Designing a nanobody against profilin-1

The target is profilin-1, a small actin-binding protein from Caenorhabditis elegans.

Target sequence: MSGWNAYIDTMTAAAPSIKRCAIVGAADGSVWARTEADNVFKASEEELKTFVALFNDVTQVPAKGADIEGVHYVVPRTEESLIFGKKENTGFFAVKTKSAVLIAVYEGPNEVAAQVRKAVESMQTYLNNAGY

Starting nanobody: QVQLQESGGGLVQPGGSLRLSCAASGFTFDDYYMYWVRQAPEKGLEWVSTISSSGSYTYYKDSVKGRFTVSRDNAKNTLYLQMNSLKPEDAAQYYCAADIYESGYYDYRGQGTQVTVSS

Predicted complex (target, then binder):
């Protein structure tokens, strides 16, 4: 668990507009690492279990959207290993690796969103190549 | 330069129909997902519908599913929204939008077309 905090630091350094993020187990949503202190990622265990299960069939997600930290987001489309959501000037990007789901919550304009997506997808690639 | 121009709005009675069009230029239209979004007075921008670059996949907000149909004609660089069984809550300024930076957001949108639904 504590070794996973380095990956949280890497993602937040790559995209400083990330307000909160977490790495959770793909099977059960268990938290492996998250932002803490003033930027605590505050999703419940039940919410995370429901959220990671969305990756079992991403094509069904846009109809209903997704909830993270008690916030309901519109999901306008998905990709095989990517779910992203929008609510006003905020959003999230979530990507699935072999074993984990990476979740980043951010605020800002479209250029910020592009940087956040790049940061989480770069970590996704790294973790997949490392066997996770 | 990227340009999107919506048309086809107007005043209809509840239960009526409208067909919106969006003429696109300044980018390779058939490479990108296209979106319909709307904004009612004093409210935020609300996602309505998404269509994949080829038109093979369509997505709808639950409240419009079964009533609205998104389509595109890539040969004419045009996006459409067929709106049937219109309700007062559908009244809004409608915009087509593109995600050209592939950020997952609506990077560009036109000036919009007004849809008004009144009894």
């Amino acid at each position: 668990m504590s070794g996973w905090n380095a990956y949280i630091d890497t993602m937040t350094a790559a995209a400083p507009s990330i307000k909160r993020c977490a790495i959770v187990g793909a099977a059960d949503g268990s938290v492996w690492a998250r932002t803490e202190a003033d930027n605590v990622f505050k999703a419940s265990e039940e919410e995370l279990k429901t959220f990671v299960a969305l990756f079992n069939d991403v094509t069904q997600v846009p109809a209903k959207g997704a909830d993270i930290e008690g916030v309901h987001y519109v999901v306008p489309r998905t990709e095989e290993s990517l779910i992203f959501g929008k609510k006003e000037n905020t959003g999230f990007f979530a990507v699935k690796t072999k074993s984990a789901v990476l979740i980043a919550v951010y605020e800002g304009p479209n250029e910020v969103a592009a940087q956040v997506r790049k940061a989480v997808e770069s970590m996704q690639t790294y973790l997949n190549n490392a066997g996770y | 330069q990227v340009q999107l121009q919506e048309s086809g709005g107007g005043l209809v009675q509840p239960g009526g129909s409208l067909r919106l069009s969006c003429a696109a230029s300044g980018f390779t239209f058939d490479d990108y997902y296209m979106y319909w979004v709307r904004q009612a007075p004093e409210k935020g921008l609300e996602w309505v519908s998404t269509i994949s670059s080829s038109g093979s996949y369509t997505y709808y907000k639950d409240s419009v599913k079964g009533r609205f149909t998104v389509s595109r004609d890539n040969a004419k660089n045009t996006l459409y929204l067929q709106m049937n069984s219109l309700k007062p809550e559908d009244a809004a300024q409608y915009y087509c939008a593109a995600d050209i930076y592939e950020s997952g957001y609506y990077d560009y949108r036109g000036q919009g077309t007004q849809v008004t639904v009144s009894s």

Residues are numbered sequentially along each chain, not by an antibody scheme. The site on profilin includes strand residues Val74, Phe84, Lys86 and Phe93, a loop from Val75 to Thr78, and helical residues Pro62 to Lys64, Asn110, Glu111, Ala113, Ala114 and Arg117. Every structure and effect on binding here is a computed estimate, presumably reasonable but never measured.

Each mutant is compared with the parent sequence, the best design so far. The starting nanobody has no reliable modelled position on the target.

What does Y33E/Y106P, in CDR1 and CDR3, do?

Result: Computed binding stays just as poor. Neither design docks convincingly, so there are no contacts to interpret, and the parent sequence stays.

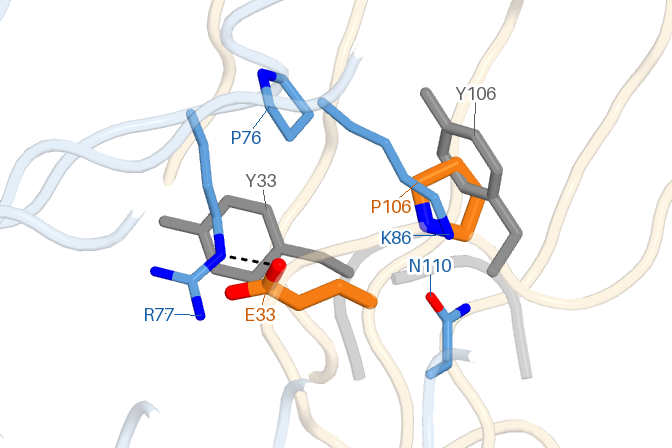
Y33E/Y106P, with old side chains gray, new ones orange, and target residues Pro76, Arg77, Lys86 and Asn110 blue. Only one of the repeated predictions is pictured each time, with dashes for its possible hydrogen bonds; a bond that most other predictions lack is treated as absent in the text.

How does Y57K/Y105F, in CDR2 and CDR3, fare?

Result: Predicted affinity increases greatly, and this mutant becomes the parent sequence. A credible complex appears, with the binder's Phe105 against profilin's Pro76, Phe84, Gly85, Lys86, Phe93, Asn110 and Ala113. A ring without a hydroxyl plausibly suits this largely nonpolar patch. The binder's Lys57 makes no lasting contact, but the two mutations arrive together, so neither can take sole credit.

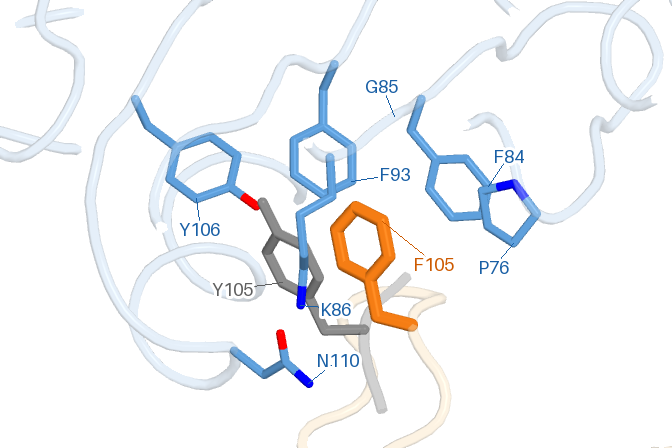
Y105F with target residues including Pro76, Phe84, Lys86 and Phe93.

What follows from D30S/K57Y/Y106P, one mutation in each CDR?

Result: The mutant comes out far behind in the prediction. Binder positions 30 and 57 have no stable contact before or after. The binder's Tyr106 lies against and hydrogen-bonds to target Arg77, whereas proline does neither. The nanobody shifts, and its Trp47 and Gly104 also lose Arg77, which may contribute to the drop.

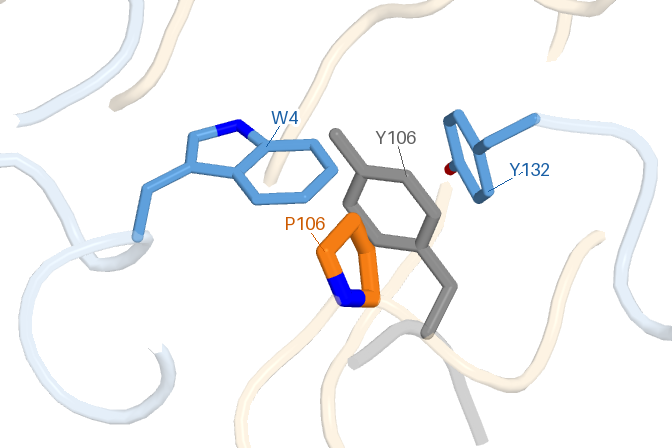
Y106P, with the old binder overlaid on the new pose and target residues Trp4 and Tyr132.

What about K57Y/Y106T?

Result: Computed binding goes down sharply, and the nanobody no longer settles reliably. Threonine may fail to replace the contacts between binder Tyr106 and target Arg77, though restoring tyrosine at binder position 57 could also be responsible.

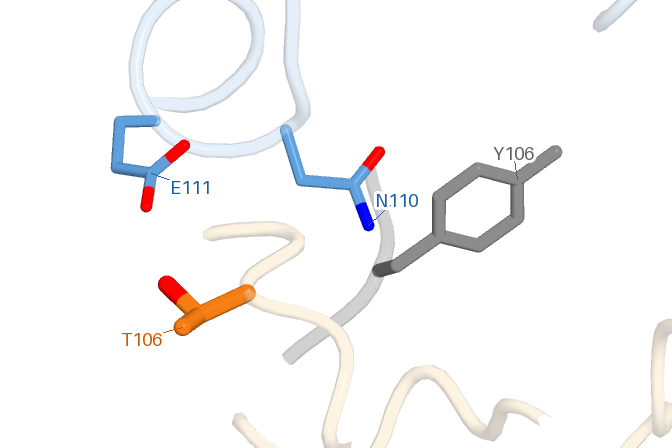
Y106T, with the old binder overlaid on the new pose and target residues Asn110 and Glu111.

How does K57Y/E102W/Y106P compare?

Result: It is predicted to be severely damaging, so the parent sequence is kept. The binder's Glu102 only grazes target Ala114 and Arg117, and the mutant gives no trustworthy structure for comparison. Like the previous two, it restores binder Tyr57 and removes Tyr106, leaving their effects entangled.

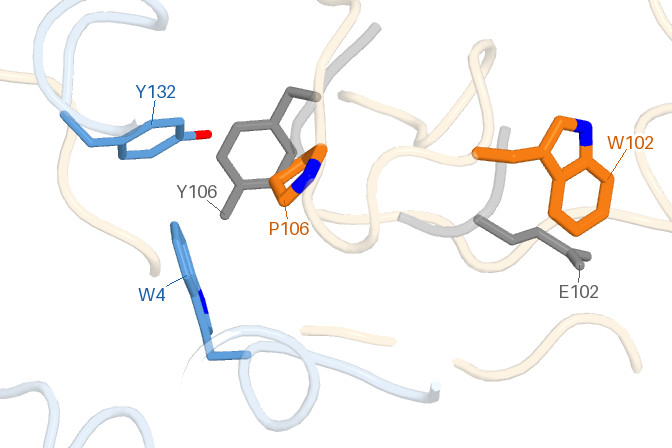
E102W/Y106P, with the old binder overlaid on the new pose and target residues Trp4 and Tyr132.

What happens with Y101H/E102D/F105W, all in CDR3?

Result: Predicted affinity decreases, and the mutant is set aside. The binder's His101 hydrogen-bonds to target Glu111 but lacks the tyrosine's contact with Asn110, while its Asp102, like the glutamate, only brushes the surface. As the nanobody shifts, its Trp105 meets target Val74, Pro76 and Lys86 and makes a backbone hydrogen bond to Asn110. It no longer covers target Phe84, Gly85, Phe93 or Ala113, a possible cause of the loss.

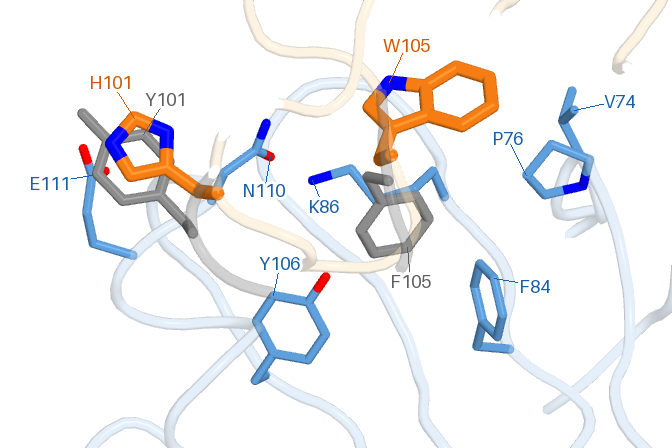
Y101H/F105W with target residues including Val74, Pro76, Lys86 and Glu111.

And Y101H/E102D/S103V/F105W/Y106P?

Result: This set is predicted to be advantageous, and all five mutations are carried forward. The binder's Trp105 makes the same contacts as in the previous mutant. Its Val103 keeps the serine's contacts with target Ala113 and Ala114 and adds Phe93 and Asn110, apparently filling nonpolar space that Phe105 vacates. The binder's Asp102 forms salt bridges with target Arg77 and Arg117, despite lying near Glu79, and its His101 rests on Asn110 and Glu111.

The binder's Pro106 gives up target Arg77, but its Tyr33 now meets that arginine, perhaps making Tyr106 dispensable in this shifted arrangement. Only S103V/Y106P separates this mutant from the previous one, so that pair jointly accounts for the reversal.

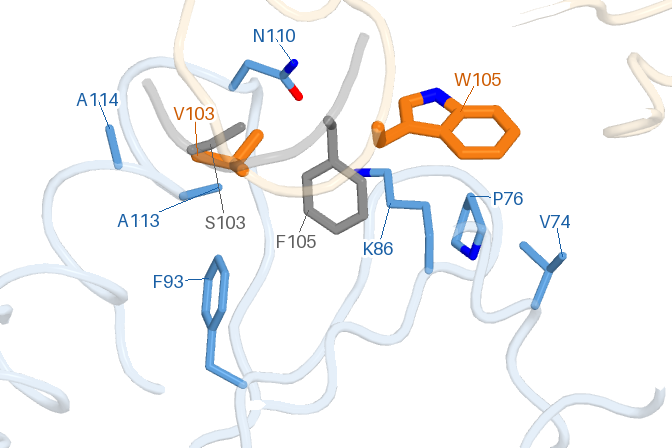
S103V/F105W with target residues including Val74, Pro76, Phe93 and Ala113.

What does Y33W do alone?

Result: It is predicted to be tolerated, with no clear gain, and is not kept. Either ring lies against target Arg77, suggesting that both supply a suitable aromatic face.

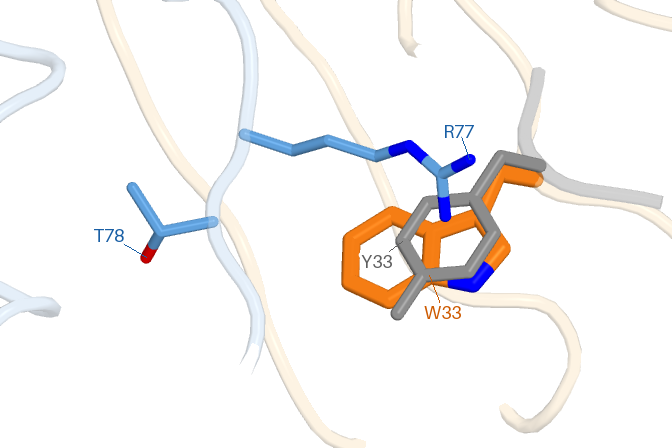
Y33W with target residues Arg77 and Thr78.

How does K57R/D99E/I100E, in CDR2 and CDR3, turn out?

Result: Computed binding goes up, giving a new parent sequence. The binder's Asp99 scarcely reaches target Arg77, whereas Glu99, one carbon longer, forms a salt bridge with it. Binder positions 57 and 100 remain without firm contacts. Elsewhere, the binder's Asp62 gains contact with target Lys64, and its Asp102 loses both salt bridges. Glutamate's reach is a reasonable explanation, though it is not tested alone.

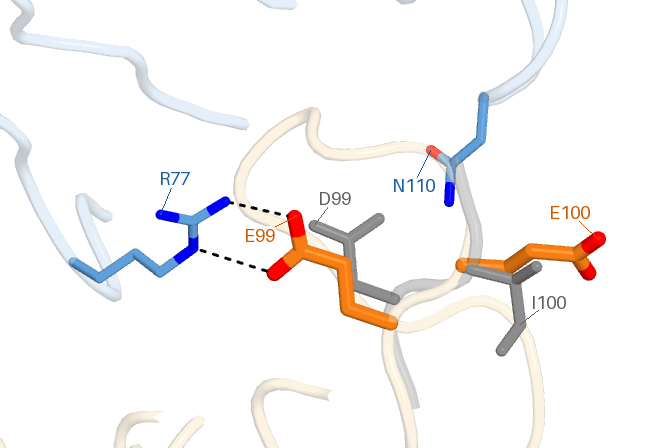
D99E/I100E with target residues Arg77 and Asn110.

What is the effect of P106H?

Result: Predicted affinity is essentially unchanged, and proline stays. Binder position 106 loses its backbone hydrogen bond to target Asn110, while the binder's Glu100 gains a hydrogen bond to that residue. This and other exchanges seem to balance.

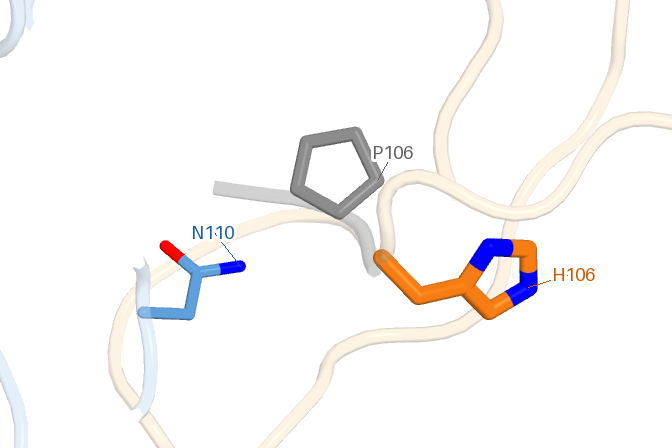
P106H with target residue Asn110.

Where does Y33W/S52D, in CDR1 and CDR2, land?

Result: It comes out about level in the prediction and is not adopted. Tryptophan again takes over the tyrosine's contact with target Arg77, and neither serine nor aspartate at binder position 52 engages profilin consistently.

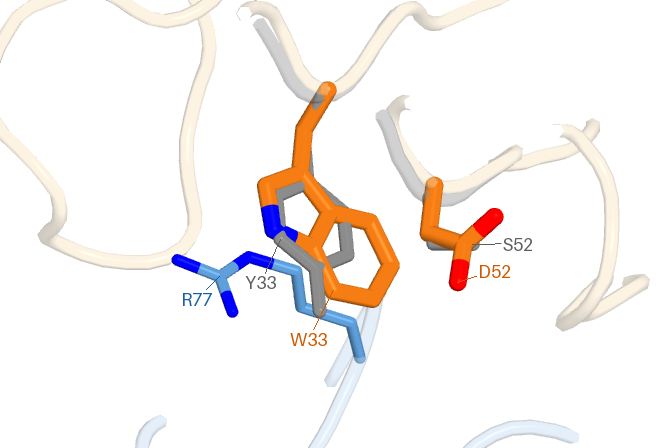
Y33W/S52D with target residue Arg77.

What does R57Y/Y59E/D102Q, in CDR2 and CDR3, change?

Result: Computed binding goes down, and the parent sequence stands. The binder's Tyr59 rests on target Pro62 and Arg77 and hydrogen-bonds to the Thr78 backbone, but Glu59 retains only Pro62. The binder's Tyr57 merely skims the surface, and its Gln102 preserves a backbone hydrogen bond to target Arg117. Losing the ring at 59 is a plausible cost, alongside lost framework contacts with target Pro62 and Ala63.

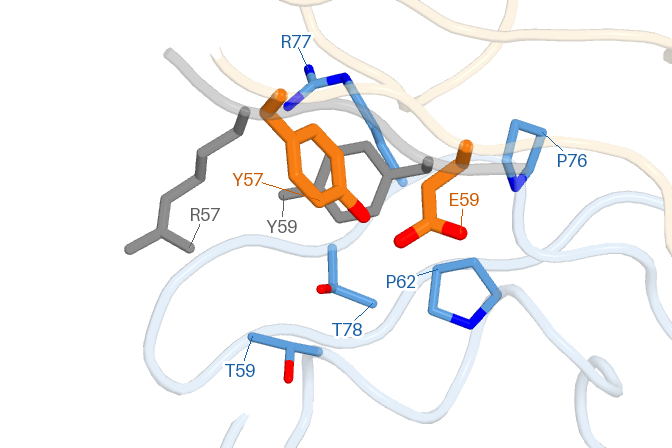
R57Y/Y59E with target residues including Pro62, Arg77 and Thr78.

How does Y33W/A98T, in CDR1 and CDR3, perform?

Result: The mutant falls slightly behind in the prediction and is dropped. Binder position 33 keeps its contact with target Arg77, and position 98 has no persistent contact either way. Since Y33W is tolerated earlier, suspicion falls on the bulkier threonine, but the contacts do not explain the decline.

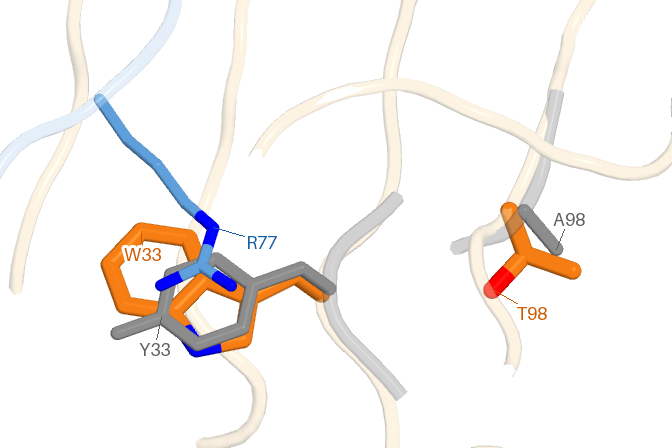
Y33W/A98T with target residue Arg77.

What comes of S52T/V103T, in CDR2 and CDR3?

Result: The pair is predicted to be damaging and is not kept. Binder position 52 still lacks a stable contact. The binder's Thr103 hydrogen-bonds to target Asn110 but loses the valine's contact with Phe93, and its His101 slips off Asn110. Threonine resembles valine in shape, so the likely problem is a hydroxyl where a methyl fits better.

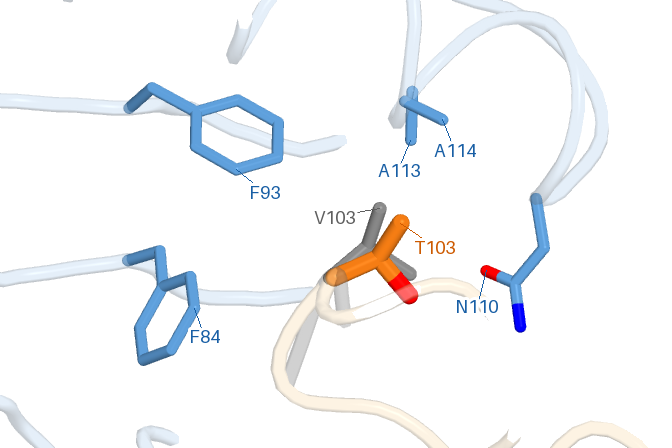
V103T with target residues Phe84, Phe93, Asn110, Ala113 and Ala114.

The best design overall carries Y57R/D99E/I100E/Y101H/E102D/S103V/Y105W/Y106P. It comes out far ahead of the start in the prediction, with a confidently modelled interface.

Final sequence: QVQLQESGGGLVQPGGSLRLSCAASGFTFDDYYMYWVRQAPEKGLEWVSTISSSGSRTYYKDSVKGRFTVSRDNAKNTLYLQMNSLKPEDAAQYYCAAEEHDVGWPDYRGQGTQVTVSS

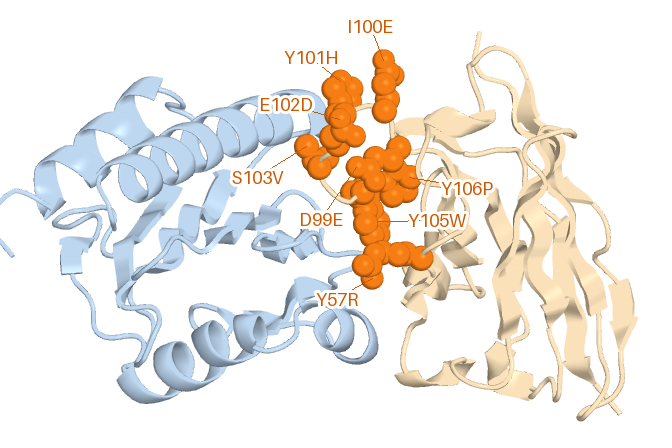
The final complex, with the target pale blue, the binder pale orange, and side chains that differ from the start as orange spheres.

The predictions favor a CDR3 that covers profilin's nonpolar patch, with a large aromatic at binder position 105 against target Val74, Pro76 and Lys86, and a small hydrophobic side chain at 103 against target Phe93, Ala113 and Ala114. They also favor surrounding target Arg77 with the binder's Glu99, Tyr59 and an aromatic at 33. The binder's Trp105, Pro106 and Asp107 add hydrogen bonds to target Asn110, the first two through the backbone. In the framework, Trp47 covers target Pro62, Val74 and Pro76, and Asp62 pairs with target Lys64.

The binder changes to avoid, all inferred from combined mutations, are a polar residue at 103 alongside Trp105, glutamate in place of Tyr59, tyrosine at 57, and removal of Tyr106 without the accompanying changes in CDR3.